The starting design is a 63-residue minibinder whose two helices lie against a helical face of phosphate-specific transport system accessory protein PhoU homolog 1 from Methanothermobacter thermautotrophicus. Every structure and binding effect described here is a computational prediction, not a measurement.

Target sequence: MEKKYPRILFRKRLKDLRKDMEEVSQKTLKTHKLAVDLLMEYDEEKKEKVIKNSRAIDDMVFNLERKAISLIAAEQPVAGDLRFIEACIKVGSHLKRIGYLAANIAEAAEKLKDEEIPRRPLEDLKHMSDFVQMMLSKGIYAFLDQNMEMARELRHDDDKVDDLFDQTLEHVTRSMFEDKESISYLVNLLFIARFLERVGDRAVSIADRTIFMITCEKP

Starting binder sequence: MKKIEEEIKAEFRKLVAELVQERKDNAGNHPEEDNKEYLADLALILRALFESIDKYADEMDAQ

Modelled complex:
């Protein structure tokens, strides 16, 4: 049977867990920004950094989950502390998957690097990239600051991402009918748009977990 | 329009199949859950584009 930790040590371990969440969250946000920047200006060194960071995020989330589980088992936390530790596990899982998506975006960006993308699909891609980056930032900071108003706003943002994806699909379809040579590379643009939609979905999931942590209610 | 529609679908199906094969050949370089989501996204994009093509072709025929 494990010894119970002093109350001071428990609060210190909670603060360490929060600091770990801040670190992995910031790395995830930076990594996604690097990935979307490749869409506008491809750089092989940046692509390799995105892939390296995705692996680092995976490792950081694994270690964070072990710390969270150990803290629950050792201390049997209650109420808000338990909800916070549980939220760290769930949000960590979303951050890991965003890291995977960032790497997939970077790999697809390489396939587009030498292509002249038609104006409308290119504008759609830039618009989606900027909007989803803002959504990810909002979701992360809503969680870290426990800001319920910010978390609720992401529901409206999610509808916008869905509209942007549909618009992208329509413009890509038109471009393929207008120029069959574009088919070979516009598939990668659609794939990137799908990955961005997934990042937006994950940002909303982080916000939903934040609301549940605060209210213990389904959003 | 019908011939162009079929050419686009055929080319897109081929490209998706190549991406599926590429991911399967490199599956060991990625976590299993990433591979599952990646392949599901390829299938979704294939279906979404075919539906979009059908819609666009119908709209052009109605004009």
């Amino acid at each position: 049977m494990e010894k119970k930790y002093p109350r001071i040590l428990f609060r210190k371990r909670l603060k360490d867990l929060r600091k770990d969440m801040e670190e992995v969250s910031q790395k995830t946000l930076k990594t996604h920004k690097l990935a979307v920047d490749l869409l506008m200006e491809y750089d092989e060194e940046k692509k390799e950094k995105v892939i390296k960071n995705s692996r680092a995020i995976d490792d950081m989330v694994f270690n964070l989950e072990r710390k969270a589980i150990s803290l629950i088992a050792a201390e049997q936390p209650v109420a808000g502390d338990l909800r916070f530790i549980e939220a760290c596990i769930k949000v960590g899982s979303h951050l890991k998957r965003i890291g995977y998506l960032a790497a997939n975006i970077a790999e697809a960006a390489e396939k587009l690097k030498d292509e002249e993308i038609p104006r409308r699909p290119l504008e759609d891609l830039k618009h989606m990239s900027d909007f989803v980056q803002m959504m990810l930032s909002k979701g992360i900071y809503a969680f870290l600051d426990q800001n319920m108003e910010m978390a609720r706003e992401l529901r409206h943002d999610d509808d916008k991402v869905d509209d942007l994806f549909d618009q992208t699909l329509e413009h890509v379809t038109r471009s393929m009918f207008e120029d069959k040579e574009s088919i070979s590379y516009l598939v990668n643009l659609l794939f990137i748009a799908r990955f961005l939609e997934r990042v937006g979905d994950r940002a909303v999931s982080i916000a939903d977990r934040t609301i549940f942590m605060i209210t213990c209610e389904k959003p | 329009m019908k011939k162009i529609e079929e050419e686009i679908k055929a080319e897109f199906r081929k490209l998706v199949a190549e991406l599926v094969q590429e991911r399967k050949d490199n599956a060991g370089n990625h976590p299993e859950e990433d591979n599952k989501e990646y392949l599901a996204d390829l299938a979704l994009i294939l279906r979404a584009l075919f539906e979009s093509i059908d819609k666009y072709a119908d709209e052009m025929d109605a004009q």

Binder helix 1 runs over target F177, I183, V187 and F191. Helix 2 begins with acidic residues facing target K96, R97, R194, R198 and R202, then continues across a hydrophobic surface that includes F165, L169 and L190. Each variant is built on and compared with the current lead, initially the starting design.

## Variant 1: E33F+Y56E

Predicted affinity for the target after E33F+Y56E is sharply reduced. Binder E33, early in helix 2, forms a salt bridge with target K96 and a hydrogen bond to Y100, whereas phenylalanine only grazes N104 and E107. At the helix's other end, binder E56 keeps the tyrosine's contacts with target T173, R174 and F177 and adds a salt bridge to R174. Losing either the charge at 33 or the ring at 56 could be responsible.

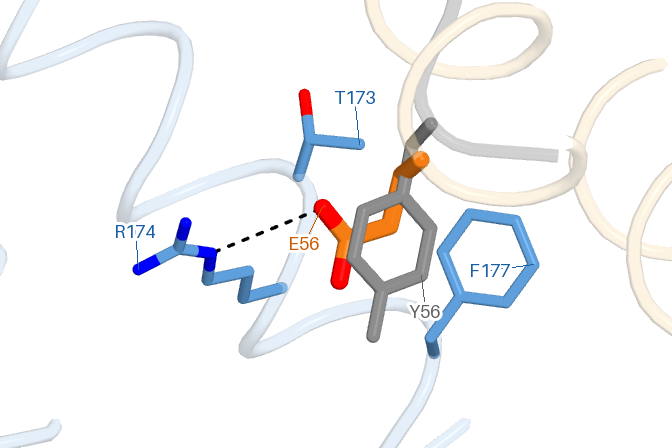
Y56E beside target T173, R174 and F177, with the old side chain gray, the new one orange and target residues blue. The close-ups each come from a single predicted structure, whose polar contacts are dashed; the description keeps to bonds found in a majority of the models.

## Variant 2: M1D+F12Y

The computed effect of M1D+F12Y on binding is detrimental. The binder's terminal methionine rests on target F177, while aspartate finds no stable partner. In helix 1, binder Y12 still meets target V187, but may pay for placing a hydroxyl in nonpolar surroundings.

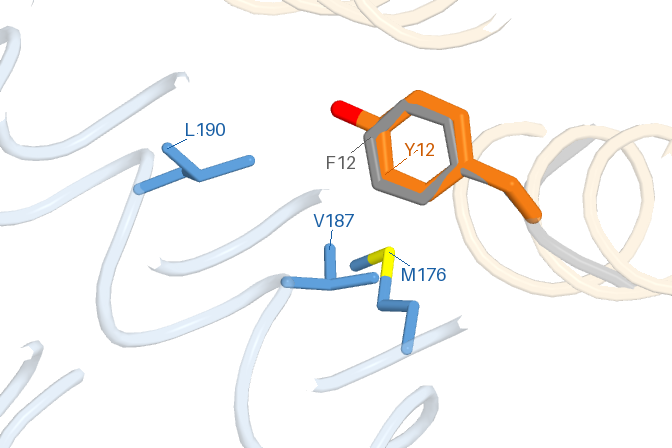
F12Y with target M176, V187 and L190.

## Variant 3: L15N+L44S

When L15N+L44S is modeled, the complex is strongly destabilized. Binder L15 in helix 1 lies against target I183, S184 and V187, and binder L44 in helix 2 against target R194. Neither polar replacement holds a lasting contact, and the binder sits differently, suggesting that nonpolar packing at one or both sites helps position it.

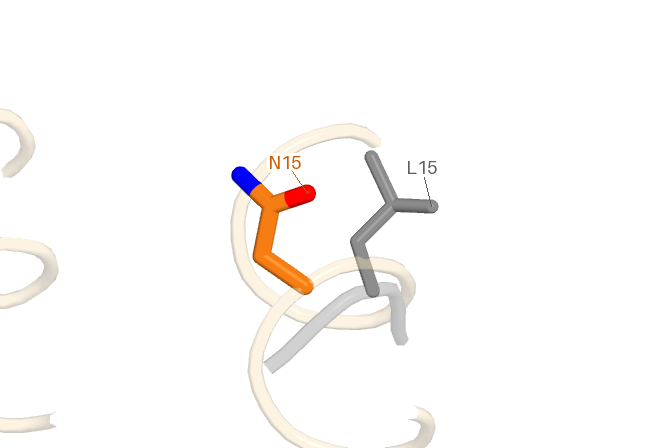
L15N, with the old binder superimposed on the new pose.

## Variant 4: L42N+S52N

With L42N+S52N in place, the binder is predicted to underperform the current lead. In helix 2, N42 still touches target F191 but presents an amide to its hydrophobic ring. Binder N52 contacts target L169 and T173 without the serine's hydrogen bond to T173. Either change could account for the decline.

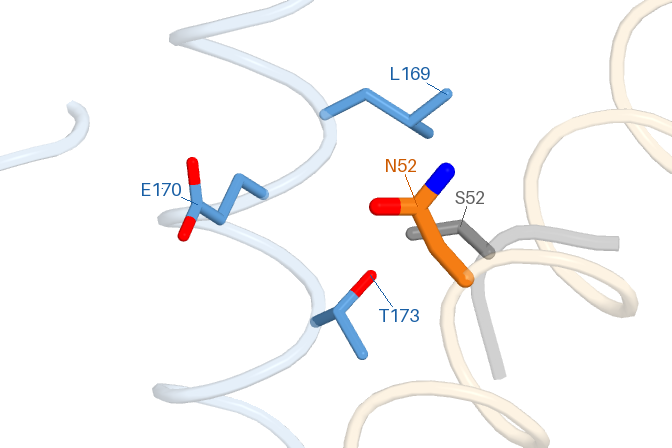
S52N near target L169, E170 and T173.

## Variant 5: L44Y+I45W

Modeled affinity after L44Y+I45W falls steeply. Both helix 2 residues reach further: Y44 adds target F165 to its contact with R194, and W45 adds target L169 and F191 to F165, L190 and R194. The rings may crowd the interface, and elsewhere binder R23 and E33 lose polar interactions.

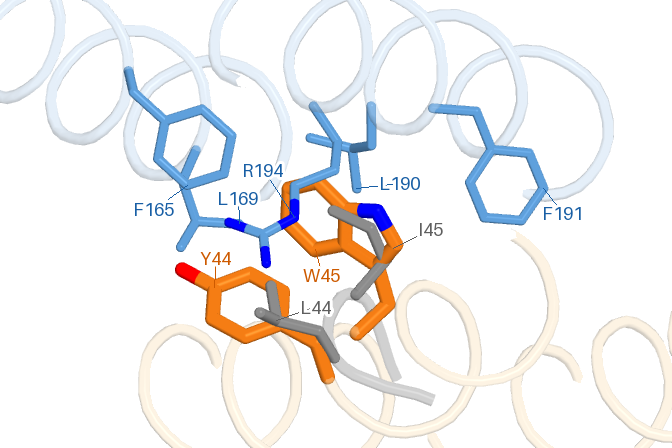
L44Y+I45W among target F165, L169, L190, F191 and R194.

## Variant 6: D41A+A48L

D41A+A48L has an unfavorable predicted effect on binding. Binder D41, midway along helix 2, forms salt bridges with target R194 and R198, which alanine cannot do. Binder A48 scarcely reaches target L169, while leucine settles against F165. The lost charge pairing probably outweighs any gain in packing.

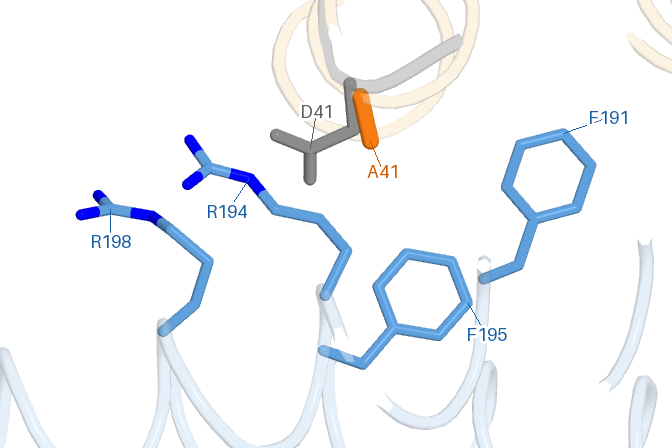
D41A facing target F191, R194, F195 and R198.

## Variant 7: I4E+I45L

When I4E+I45L is modeled, the complex is stabilized, and this variant becomes the current lead. Binder E4 in helix 1 keeps the contact with target F177 and forms a salt bridge to K180, which binder E7 gives up. Binder L45 retains target F165, L190 and R194 and also reaches F191. Leucine may fit this patch better without adding bulk, although the two substitutions are not tested separately.

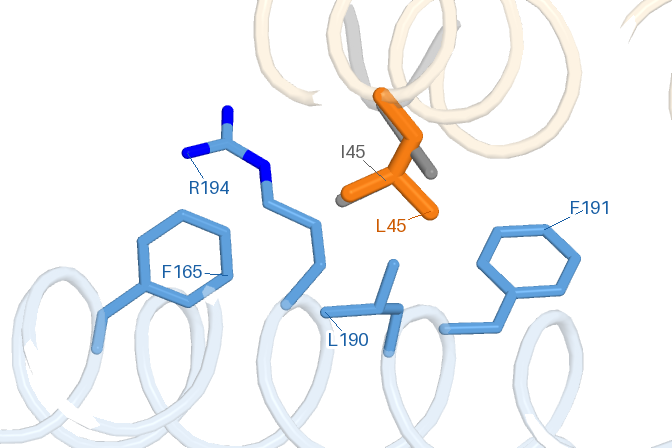
I45L against target F165, L190, F191 and R194.

## Variant 8: N29E+E37W

With N29E+E37W, predicted binding falls far short of the current lead. Binder N29, at the end of helix 1, only brushes target R55, but binder E37 in helix 2 forms salt bridges with target R97 and R202. The variant cannot be placed reliably, so its contacts are unknown. Exchanging an acid between arginines for a bulky indole is the likelier cause.

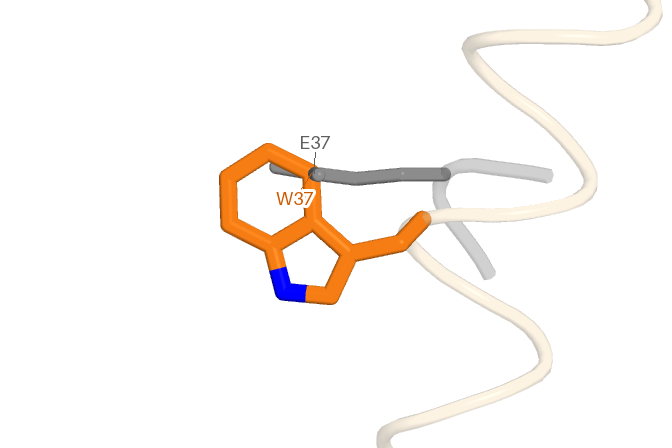
E37W, with the old binder overlaid on the new pose.

## Variant 9: E37F+Y38V

Computed affinity after E37F+Y38V is greatly reduced. The binder again loses the E37 carboxylate, now together with the neighboring Y38 ring that covers target N104, F191 and F195. No dependable binding mode emerges. The resemblance to variant 8 suggests that the acid at 37 matters, though neither variant isolates it.

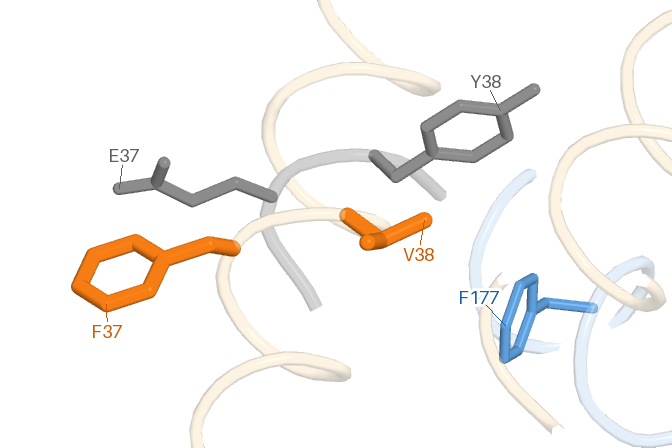
E37F+Y38V and target F177, with the old binder overlaid on the new pose.

## Variant 10: H30Y+D34H

The predicted effect of H30Y+D34H on binding is neutral, and the lead is retained. In the binder's loop, Y30 turns a marginal contact with target E107 into a hydrogen bond. In helix 2, H34 preserves the packing against target Y100 and the hydrogen bond to N104, but loses the aspartate's salt bridge to R97. The gain and loss may cancel.

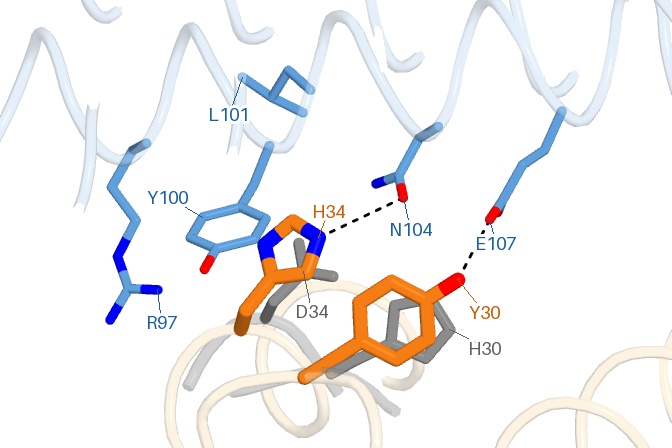
H30Y+D34H with target R97, Y100, L101, N104 and E107.

## Variant 11: L15V+L42M

When L15V+L42M is modeled, the stability of the complex is essentially unaffected, and the pair is not carried forward. Binder V15 releases target I183 but keeps S184 and V187, while binder M42 meets target F191 as leucine does. Both sites stay nonpolar, which may explain the contrast with the earlier asparagine variants.

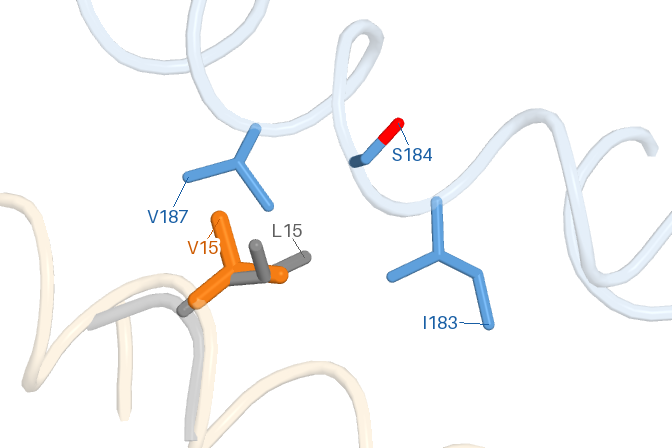
L15V beside target I183, S184 and V187.

## Variant 12: F12V+A48L

With F12V+A48L in place, the binder is predicted to outbind the current lead and replaces it. Binder F12 spans target M176, V187 and L190, whereas valine keeps only M176. Binder L48 engages target F165 as binder L45 loses that contact, and binder E33 regains its bonds to target K96 and Y100. Shifting bulk from helix 1 to helix 2 may seat the binder better. The presence of A48L here also points to D41A as the liability in variant 6.

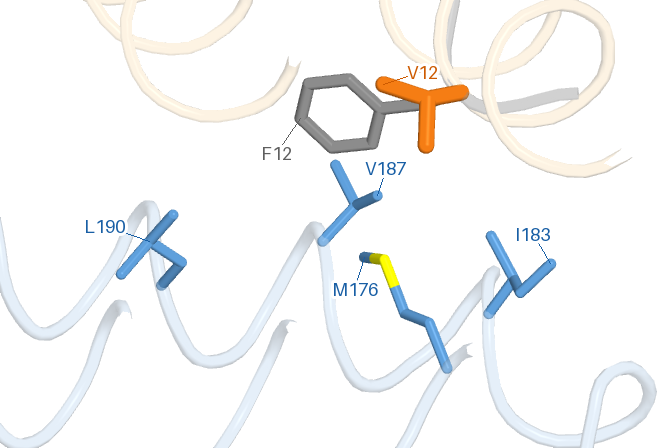
F12V with target M176, I183, V187 and L190.

## Variant 13: L15V+L42A

Predicted affinity after L15V+L42A is improved, making this the current lead. Binder V15 exchanges target I183 for V187 while keeping S184, and binder A42 still touches target F191. Nearby, binder V12 gains target V187, and binder L19 gains target N188 and F191, so smaller side chains may let helix 1 settle closer. Because the lead has changed since variant 11, alanine alone cannot be credited.

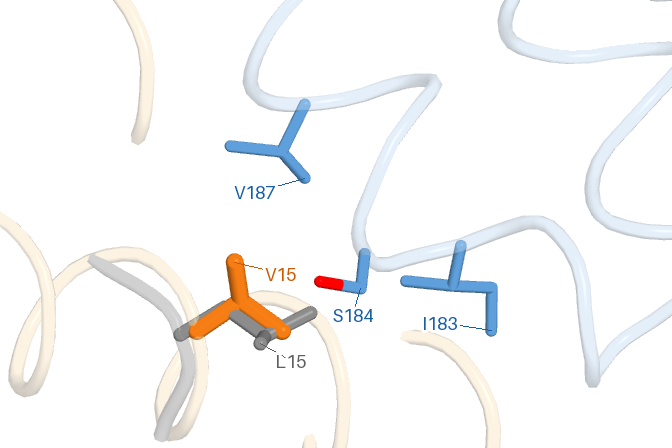
L15V facing target I183, S184 and V187.

## Variant 14: Y38V+A42M

The computed effect of Y38V+A42M on binding is neutral, so the lead stands. Binder Y38 rests on target F191 and F195, whereas valine merely skims N104 and F195. Binder M42 maintains the contact with target F191 and may compensate for the missing ring. Tolerance of Y38V here further implicates E37F in variant 9.

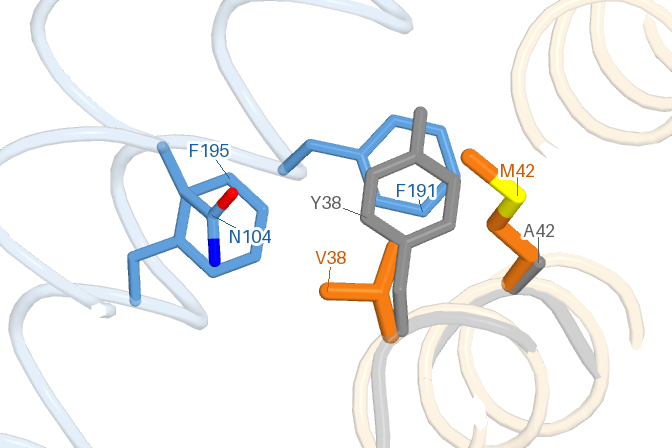
Y38V+A42M near target N104, F191 and F195.

## The final design and the target's preferences

The best design is variant 13, which carries I4E+F12V+L15V+L42A+I45L+A48L. It is predicted to bind far better than the starting design, and its interface is modeled with confidence.

Final binder sequence: MKKEEEEIKAEVRKVVAELVQERKDNAGNHPEEDNKEYLADAALLLRLLFESIDKYADEMDAQ

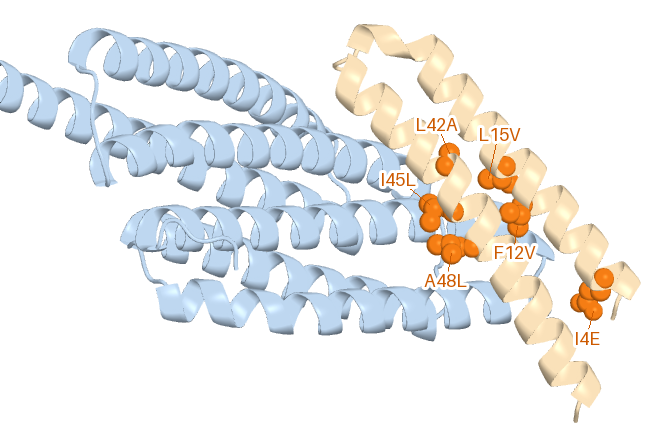
The final complex, with the target pale blue, the binder pale orange and side chains that differ from the start as orange spheres.

The predictions favor acidic residues opposite the target's basic patch, particularly binder E37 and D41 facing target R97, R194, R198 and R202. Binder E33 extends this network to target K96, and an acid at binder position 4 or 7 pairs with target K180.

Across the hydrophobic surface, they favor nonpolar side chains of moderate size. Leucines at binder positions 45, 48 and 49 cover target F165, L169 and L190, valines at 12 and 15 meet target V187, and alanine at 42 suffices against target F191, with methionine also tolerated. Binder M1, I8, I53 and Y56 surround target F177, and binder S52 hydrogen-bonds to target T173. Binder positions 30, 34 and 38 appear more permissive.

Since all substitutions come in pairs, these assignments remain inferences. Within that limit, the predictions disfavor removing the acids at binder positions 33, 37 and 41, adding polar groups at 12, 15 and 42, and placing large aromatic rings together at 44 and 45.